# Antibody substitutions against a nuclear transport factor 2 family protein

The target was a nuclear transport factor 2 family protein from Geodermatophilaceae.

Target sequence (residues cited without a prefix): MQIPADPTVTVRGALDQQAGEAVWATVATVYAGFLTGDARAVDTVLDGNVTIWNHDHAPLLHGTADLDAVRAGRVDAPATGPAVATLTPREVLVDGVGEVAWCRHLLDVGYADGTTSTARVTDVLRRAGDGWLICHHHEQELPAAGLP

Starting antibody Fv (heavy chain H: and light chain L:, each numbered sequentially): VH: QVQLVQSGAEVKKPGASVKVSCKASGYISSSYSFSWVRQAPGQGIEWMGWIKLNKDDTNYAQKVQGRVTMTTDRSTSTAYMDLRSLRSDDTAVYYCARSTTRISIFDGYYYYNEVWGQGTTVTVSS VL: DVVMTQSPLSLPVTLGQPASISCRSSQSLLFRNGEDYLNWFQQRPGQSPRRLIYKASNRDSGVPDRFSGSGSGTDFTLKISRVEAEDVGFYYCMQLLHFPYTFGGGTKVEIK

Co-folded model of the target and the binder:
């Protein structure tokens, strides 16, 4: 089992470094779970009222109910391409104020055939007890190099 | 719905080159790639390479490295495969295939789609 | 490159009878997520290849249930439970785990 390498986490604003790294650790749980075959790992760090924009679904997803509906719908679209081998976050930047943090990073997806793709990821998080929950997620495929 | 239409059959002599075209109709995304494969008479399918549309990014099979160039023309939605220094064992049906790979980690959605062209027969003989 | 070996190369069958095609990979196709990255394709005479089975055992959309795939790791099987006239043609396995993607040499299914 291979866990993503820990990136350098840049923390700004009113959030101290330890808190910013805890925010990142929350997001990183999703990636580690995905790579070990735990498809439900993301559910452990989502707020019940989370909103999600994915690059393959134009409407904004509201809550875990909409997320589950999208998951159920994909059973009719076979997953037939190369295996996902690695998830490599980089350029991690965390800001926060009070009960809210926002985390941005690039995510490099490595496929078993050696090709890669890159997405921009923005997560907004809220404090929940001693930890954090993701209340908004946006991912968007990075445009091809050289585009304006 | 995407369709791939390839150029017509070619007869070539050893040492010549051939350029096969593959035109995509329908919706075009900047995140997909074109793959080229070939099938010699009575033989299995052999992968030749792929090209990503918007990254000028190619990868060629070692057997044809140095003799093949794959290009695209975004204005006409067409991929090209140019094979040089033809030999008799390059006689085959050449297929293009278009593929799209995307993943969403949060919902686990992994999309992969491929569509094949009809094939282009290239005959290399004296 | 990963070598994919199919057996038999030629498979004459009687209509309505079962057919079985074997595919062996020189390297394991079982990935750490528990999935086997092996597909099966059908190529009818004069046509482009059509995917039948993905990830070793999953039928693609629109594929009749007489087609089934099984196996894991290095050894895989495609079965046709009752061969119909439209099933004549070539069948290929293909691996999607190790670059470059490679195909088996094909199995010609023909009616006796």
């Amino acid at each position: 089992m291979q866990i993503p390498a820990d990136p350098t986490v840049t923390v700004r604003g009113a959030l101290d470094q330890q808190a910013g790294e805890a925010v990142w650790a929350t997001v990183a749980t999703v990636y580690a779970g995905f790579l070990t075959g735990d498809a439900r790992a993301v559910d452990t760090v989502l707020d019940g009222n989370v909103t999600i924009w994915n690059h393959d679904h134009a409407p904004l997803l509201h809550g875990t109910a909409d997320l589950d509906a999208v998951r159920a719908g994909r059973v009719d679209a076979p997953a037939t391409g190369p295996a996902v081998a690695t998830l490599t976050p980089r350029e991690v930047l965390v800001d926060g104020v009070g009960e809210v943090a926002w985390c941005r990073h690039l995510l490099d997806v490595g496929y078993a055939d050696g090709t890669t793709s890159t997405a921009r990821v923005t997560d907004v998080l809220r404090r929940a007890g001693d930890g954090w929950l993701i209340c908004h997620h946006h991912e968007q495929e990075l445009p091809a190099a050289g585009l304006p | 719905q995407v369709q791939l239409v390839q150029s017509g059959a070619e007869v070539k002599k050893p040492g010549a080159s051939v350029k096969v075209s593959c035109k995509a109709s329908g919706y075009i995304s900047s995140s997909y790639s074109f793959s080229w494969v070939r099938q010699a008479p009575g033989q299995g399918i052999e992968w030749m390479g792929w090209i990503k549309l918007n990254k000028d990014d190619t990868n060629y099979a070692q057997k044809v490295q140095g003799r093949v160039t794959m290009t695209t023309d975004r204005s006409t939605s067409t991929a090209y495969m140019d094979l040089r220094s033809l030999r008799s064992d390059d006689t085959a049906v050449y297929y293009c295939a278009r593929s799209t790979t995307r993943i969403s980690i949060f919902d686990g959605y992994y999309y992969y789609n491929e569509v094949w062209g009809q094939g282009t027969t290239v005959t290399v003989s004296s | 490159d990963v070598v994919m070996t199919q057996s038999p190369l030629s498979l004459p069958v009687t209509l309505g009878q079962p057919a079985s095609i074997s595919c062996r990979s020189s390297q394991s196709l079982l990935f750490r997520n528990g999935e086997d990255y092996l597909n099966w394709f059908q190529q009818r005479p004069g046509q482009s290849p059509r995917r039948l089975i993905y990830k070793a055992s999953n039928r693609d959309s629109g594929v009749p249930d007489r087609f089934s795939g099984s196996g894991s790791g290095t050894d895989f099987t495609l079965k046709i439970s009752r061969v119909e006239a439209e099933d004549v043609g070539f069948y290929y396995c293909m691996q999607l785990l190790h670059f470059p993607y490679t195909f088996g040499g094909g199995t010609k299914v023909e009616i006796k």

All structures and changes in binding described here were computed, not measured.

## The CDR-H3 loop and the light-chain contacts

The first candidate carried H:F106Y. H:Phe106 lay against Val30, Val42, Leu46 and His137. When tyrosine was introduced, the predicted complex was weaker. The ring kept those neighbors, reached Ile52 and made hydrogen bonds to Asp123 and His137. These bonds probably did not repay the cost of burying a hydroxyl in a largely nonpolar pocket.

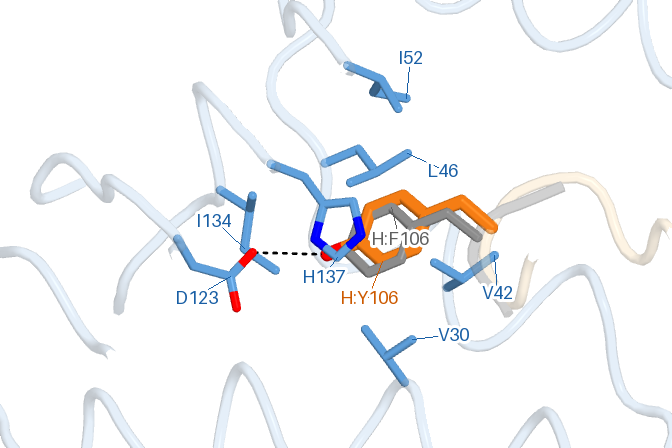
H:F106Y among Val30, Val42, Leu46, Asp123 and His137, with the old side chain gray, the new one orange and target residues blue. These views use one predicted model apiece and draw its polar contacts as dashes; the text goes by what most predictions agree on, which may be fewer bonds.

Next came H:D107L/H:Y112Q/L:R32L/L:Y54L. H:Asp107 had hydrogen-bonded to Asn54 and L:Arg32 to the Ala85 backbone, while H:Tyr112 covered Thr80 to Pro82 and L:Tyr54 touched Pro78 and Thr80. Predicted affinity dropped sharply. The antibody could not be placed reliably, so the loss could not be traced to any one substitution.

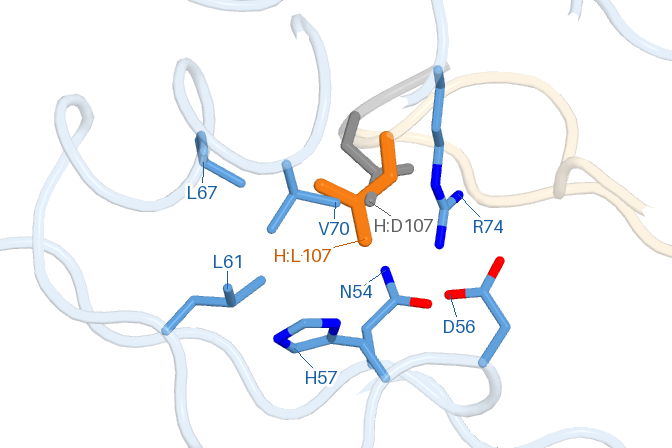
H:D107L near Asn54, Val70 and Arg74.

In H:Y109T/H:Y112F/L:R32K/L:N39K, H:Tyr112 and L:Arg32 changed again, along with H:Tyr109, which rested on Arg74, and L:Asn39, which grazed Thr80. Following these substitutions, modelled binding was reduced. The structure was too uncertain to show why.

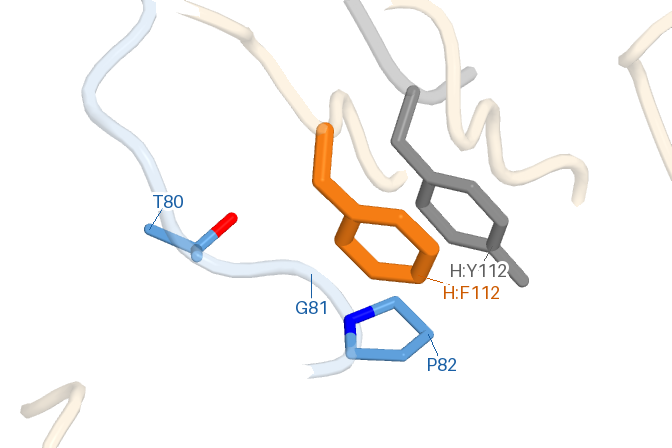
H:Y112F beside Thr80, Gly81 and Pro82.

H:Y109R/L:R32Y/L:D60E replaced the partners of Arg74 and Ala85, plus L:Asp60, which had no lasting target contact. Predicted affinity decreased greatly against the baseline, still the starting design. Again, no dependable structure emerged to explain it.

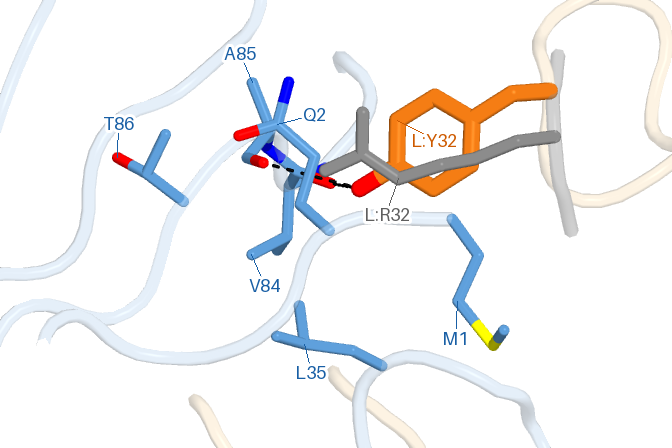
L:R32Y near Met1, Leu35 and Ala85.

H:Y109I changed only the tyrosine resting on Arg74. When it was introduced, the predicted complex was far weaker. The new contacts were unresolved, but a β-branched side chain may have suited this loop poorly.

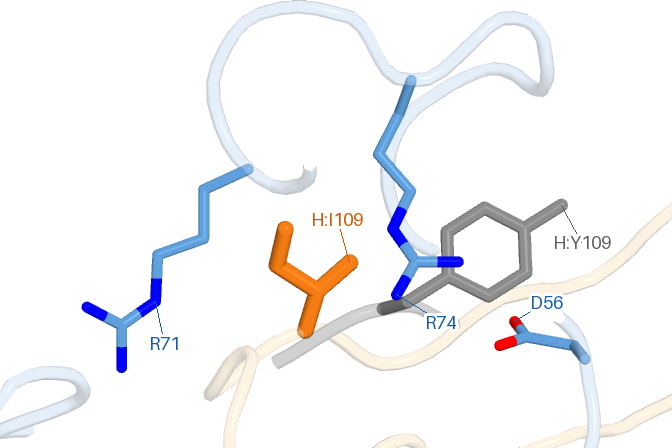
H:Y109I near Asp56, Arg71 and Arg74.

H:S99Q/H:G108L altered two residues that made no persistent contact with the target. Computed affinity went up, and this candidate became the baseline. H:Leu108 lay against Phe34, Gly37 and Ala39, while H:Gln99 still had no steady partner. Elsewhere, H:Ser31 gained a hydrogen bond to Glu141 and H:Arg102 one to His55, although H:Ile105 left Phe34 and Leu87. Nonpolar burial by the leucine was a plausible cause, but neither substitution was tested alone.

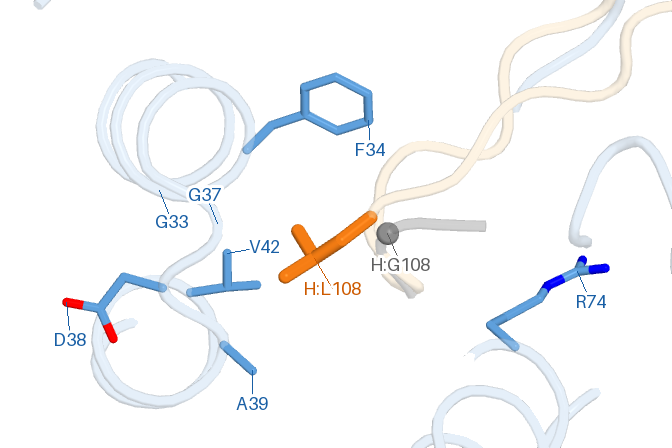
H:G108L beside Phe34, Gly37 and Ala39.

## The flanks of CDR-H3

H:R102E reversed the charge of a residue that hydrogen-bonded to His55 and lay against Glu141. Following the substitution, predicted binding was greatly reduced. The glutamate touched both residues but lost the hydrogen bond, and it was probably repelled by Glu141.

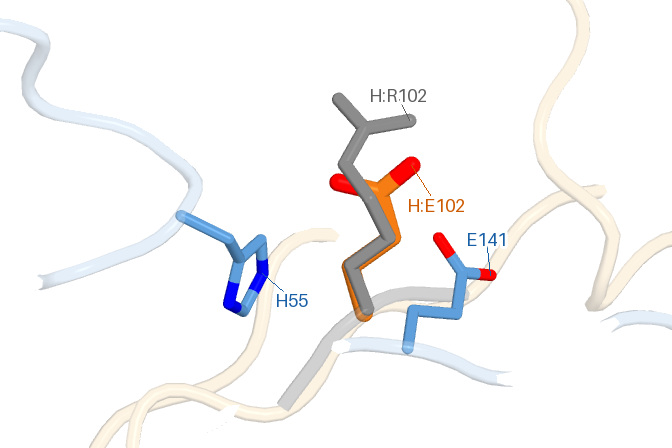
H:R102E with His55 and Glu141.

H:Y111F/L:Y37T replaced H:Tyr111, hydrogen-bonded to Asp56 and Arg74, and L:Tyr37, which covered Pro82 and Ala83. Modelled affinity decreased relative to the baseline. The phenylalanine kept only its packing against Asp56, the threonine made no stable contact, and H:Tyr110 lost its bonds to the Gly81 and Pro82 backbone. Either the missing hydroxyl or the missing ring could have been responsible.

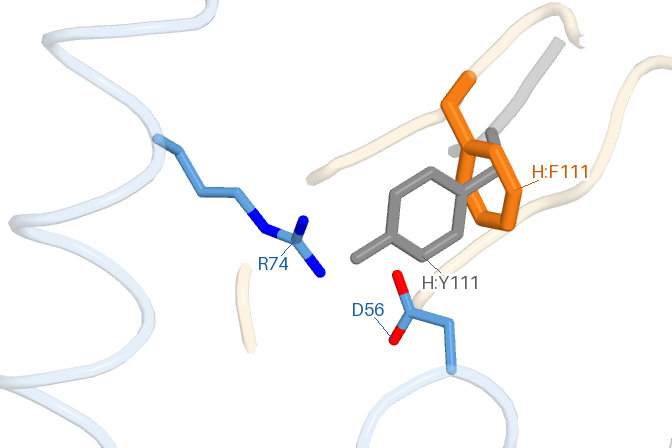
H:Y111F with Asp56 and Arg74.

H:I105L moved the branch point of a side chain touching Tyr31, Leu107 and Glu139. With leucine in place, the predicted complex was about as tight as before, and the substitution was not kept. Leucine still met Tyr31 and Leu107, and its backbone still bonded to Glu139, suggesting that either isomer fitted.

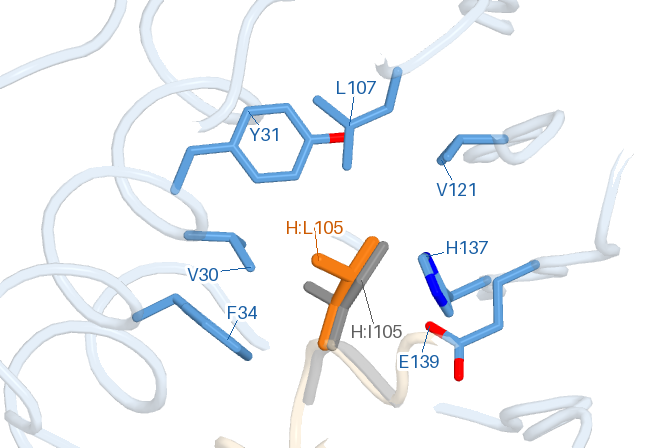
H:I105L among Tyr31, Leu107 and Glu139.

H:Y112T removed the ring lying along Thr80, Gly81 and Pro82. Predicted affinity fell steeply. Threonine retained only the hydrogen bond from its backbone to Thr80, and CDR-H2 lost contacts with Thr115 and Thr116. Glycine and proline offer a surface that a flat ring covers well, and threonine was presumably too short to do so.

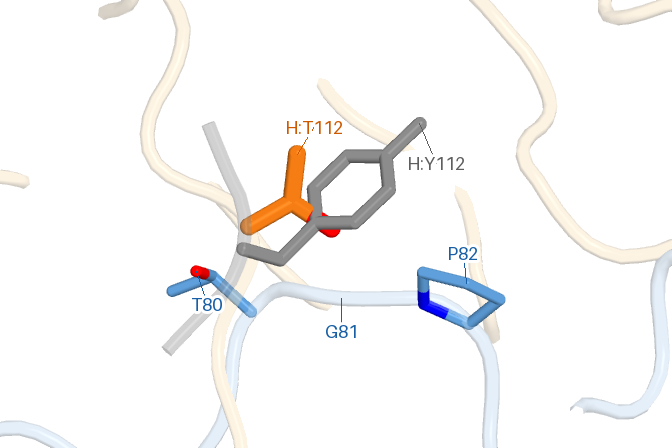
H:Y112T beside Thr80, Gly81 and Pro82.

## The nonpolar pocket and the outer loops

H:S31N/H:F106L/L:R32I changed the pocket phenylalanine, the serine bonded to Glu141, and the arginine that touched Met1 and bonded to the Ala85 backbone. Following these substitutions, predicted binding was enhanced, and all three were carried forward. H:Leu106 kept Val30, Leu46, Ile52, Leu67 and His137 as neighbors, so the pocket apparently did not require an aromatic ring. H:Asn31 bonded to Glu141 and reached Ser117, while L:Ile32 touched Met1 and Thr36. Their contributions could not be separated.

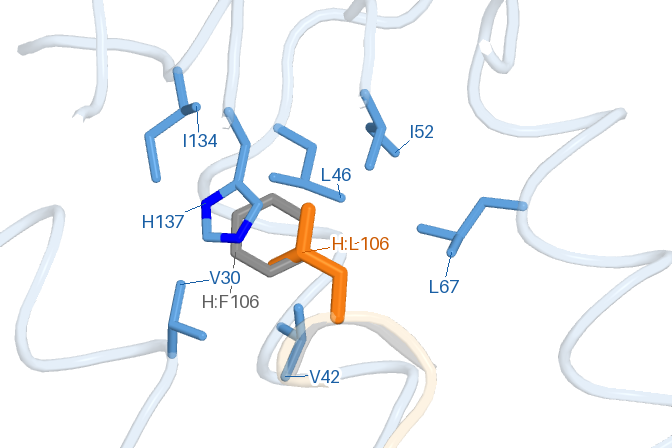
H:F106L among Val30, Leu46, Ile52, Leu67 and His137.

L:Y101T shortened a CDR-L3 residue that touched Pro82 and Asp113 and bonded to the latter's backbone. Computed affinity increased over the baseline, and the substitution was retained. Threonine touched only Asp113, but L:Leu96 gained a backbone-to-backbone hydrogen bond with Ala83, and L:Phe99 reached Gly114. The smaller side chain may have let the loop settle closer.

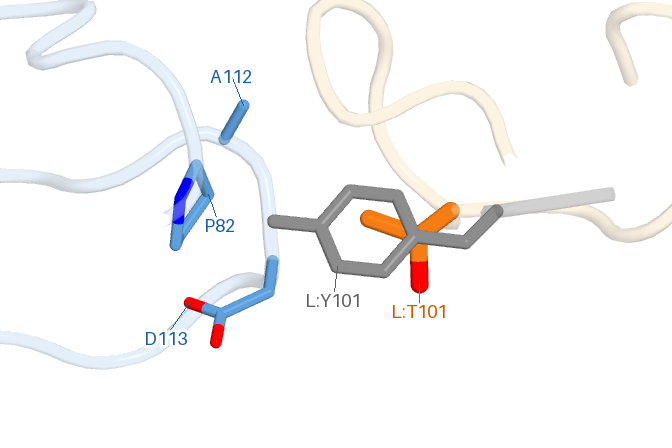
L:Y101T near Pro82, Ala112 and Asp113.

## Around Asn54 and His55

H:D57E/H:D107E lengthened two acidic side chains. H:Asp57 had no regular partner, whereas H:Asp107 bonded to Asn54, touched Val70 and formed a salt bridge with Arg74. When the pair was introduced, the predicted strength of the complex was essentially unchanged, and the baseline stood. H:Glu107 reproduced the aspartate's contacts and H:Glu57 added none, which probably explained the tie.

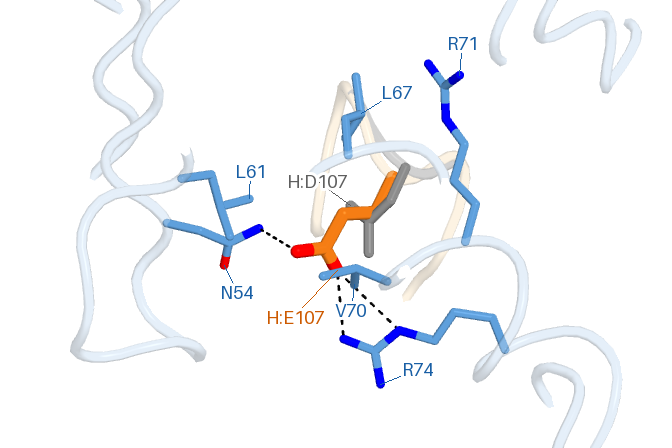
H:D107E with Asn54, Val70 and Arg74.

The next candidate was H:T101I/H:S104Y/H:D107E/L:D60L. H:Thr101 had touched Tyr111, H:Ser104 and H:Asp107 had bonded to Asn54, and L:Asp60 had lacked a steady contact. Predicted affinity rose, making this the baseline. H:Ile101 added Pro82, H:Tyr104 lay against Asn54 and His55, and L:Leu60 brushed Pro78 and Thr80. Nearby, H:Arg102 gained a salt bridge with Glu141. Since H:D107E again preserved its contacts and had been part of a neutral pair, the gain more likely arose among the other three.

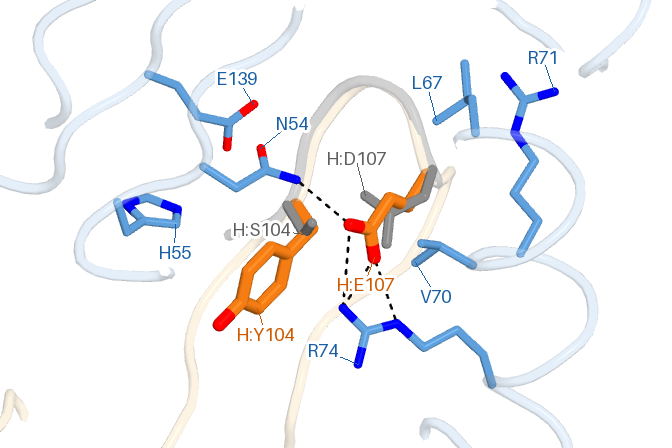
H:D107E and H:S104Y near Asn54, His55, Val70 and Arg74.

## The Ala77 to Thr80 segment and other loop contacts

H:Y109D replaced a ring that now touched Arg74, Ala77 and Ala79 and bonded to the Ala77 backbone. Following this substitution, modelled binding was largely unaltered, and tyrosine stayed. Aspartate only skimmed Phe34, Arg74 and Ala79, but H:Tyr104 reached Arg74 and CDR-H2 gained contacts with Thr115 and Thr116. Such compensation, or a charge suited to Arg74, might explain why aspartate was tolerated here when isoleucine in the starting design was not.

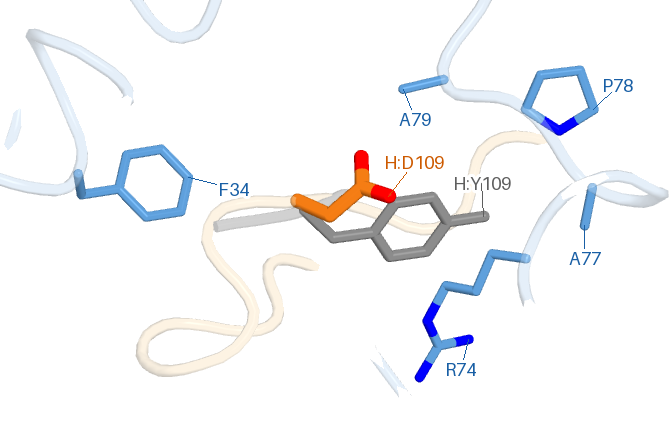
H:Y109D near Phe34, Arg74, Ala77 and Ala79.

H:Y104F/H:Y109E/L:F99G changed that same tyrosine, the ring against Asn54 and His55, and the phenylalanine covering Ala112 to Gly114. Predicted affinity decreased from the baseline. H:Phe104 kept its neighbors, H:Glu109 touched only Ala79, and L:Gly99 made only a backbone hydrogen bond with Ala112. Lost packing, perhaps chiefly that of L:Phe99, was a likely cause, though no candidate isolated it.

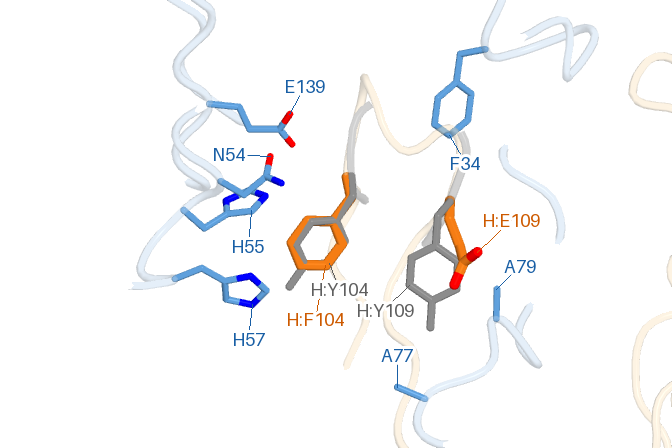
H:Y109E and H:Y104F near Asn54, His55, Ala77 and Ala79.

In H:L53F/H:R102V/L:Y54H, the original leucine touched Leu147, the arginine formed salt bridges with Asp56 and Glu141, and the tyrosine rested on Pro78 and Thr80. When all three were replaced, the predicted complex was weaker. L:His54 kept its packing and bonded to the Ala79 backbone, but H:Phe53 merely grazed Ala144 and H:Val102 touched only His55. The lost salt bridges probably contributed, consistent with H:R102E.

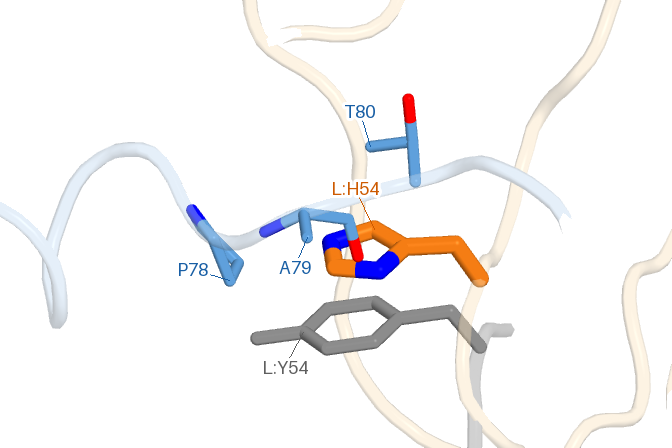
L:Y54H beside Pro78, Ala79 and Thr80.

## The whole interface

The best design combined H:S31N/H:S99Q/H:T101I/H:S104Y/H:F106L/H:D107E/H:G108L with L:R32I/L:D60L/L:Y101T. It was predicted to bind far better than the starting antibody, and its interface was modelled with confidence.

Final sequence: VH: QVQLVQSGAEVKKPGASVKVSCKASGYISSNYSFSWVRQAPGQGIEWMGWIKLNKDDTNYAQKVQGRVTMTTDRSTSTAYMDLRSLRSDDTAVYYCARQTIRIYILELYYYYNEVWGQGTTVTVSS VL: DVVMTQSPLSLPVTLGQPASISCRSSQSLLFINGEDYLNWFQQRPGQSPRRLIYKASNRLSGVPDRFSGSGSGTDFTLKISRVEAEDVGFYYCMQLLHFPTTFGGGTKVEIK

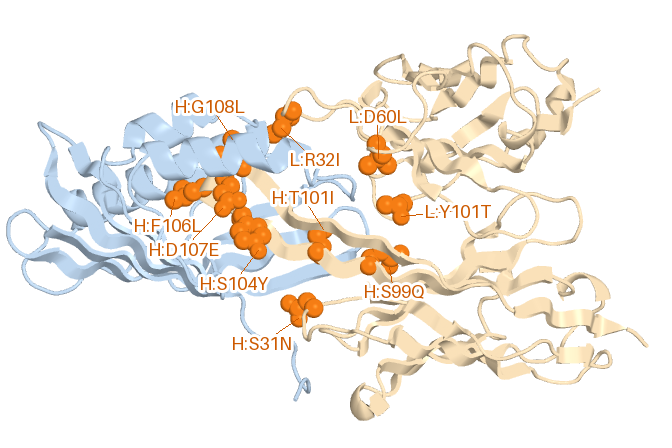
The final complex, with the target pale blue, the antibody pale orange and side chains that differ from the start as orange spheres.

The predictions favored an interface carried by CDR-H3, with nonpolar side chains at its center: isoleucine or leucine at H:105 against Tyr31 and Leu107, leucine at H:106 in the Val30 and Leu46 pocket, and leucine at H:108 against Phe34. Around these they favored complementary charges, with arginine at H:102 facing Asp56 and Glu141, and either acid at H:107 facing Arg74. The best models also kept H:Tyr112 along Thr80 to Pro82, placed H:Tyr104 against Asn54 and His55, and had the smaller threonine at L:101, the only retained substitution tested alone.

The predictions disfavored tyrosine in the H:106 pocket, a negative charge at H:102, threonine in place of the H:112 ring and, at least in the starting design, isoleucine at H:109. Candidates that stripped the ring from L:Tyr37, L:Tyr54 or L:Phe99 also had lower predicted affinity, although each carried other substitutions too.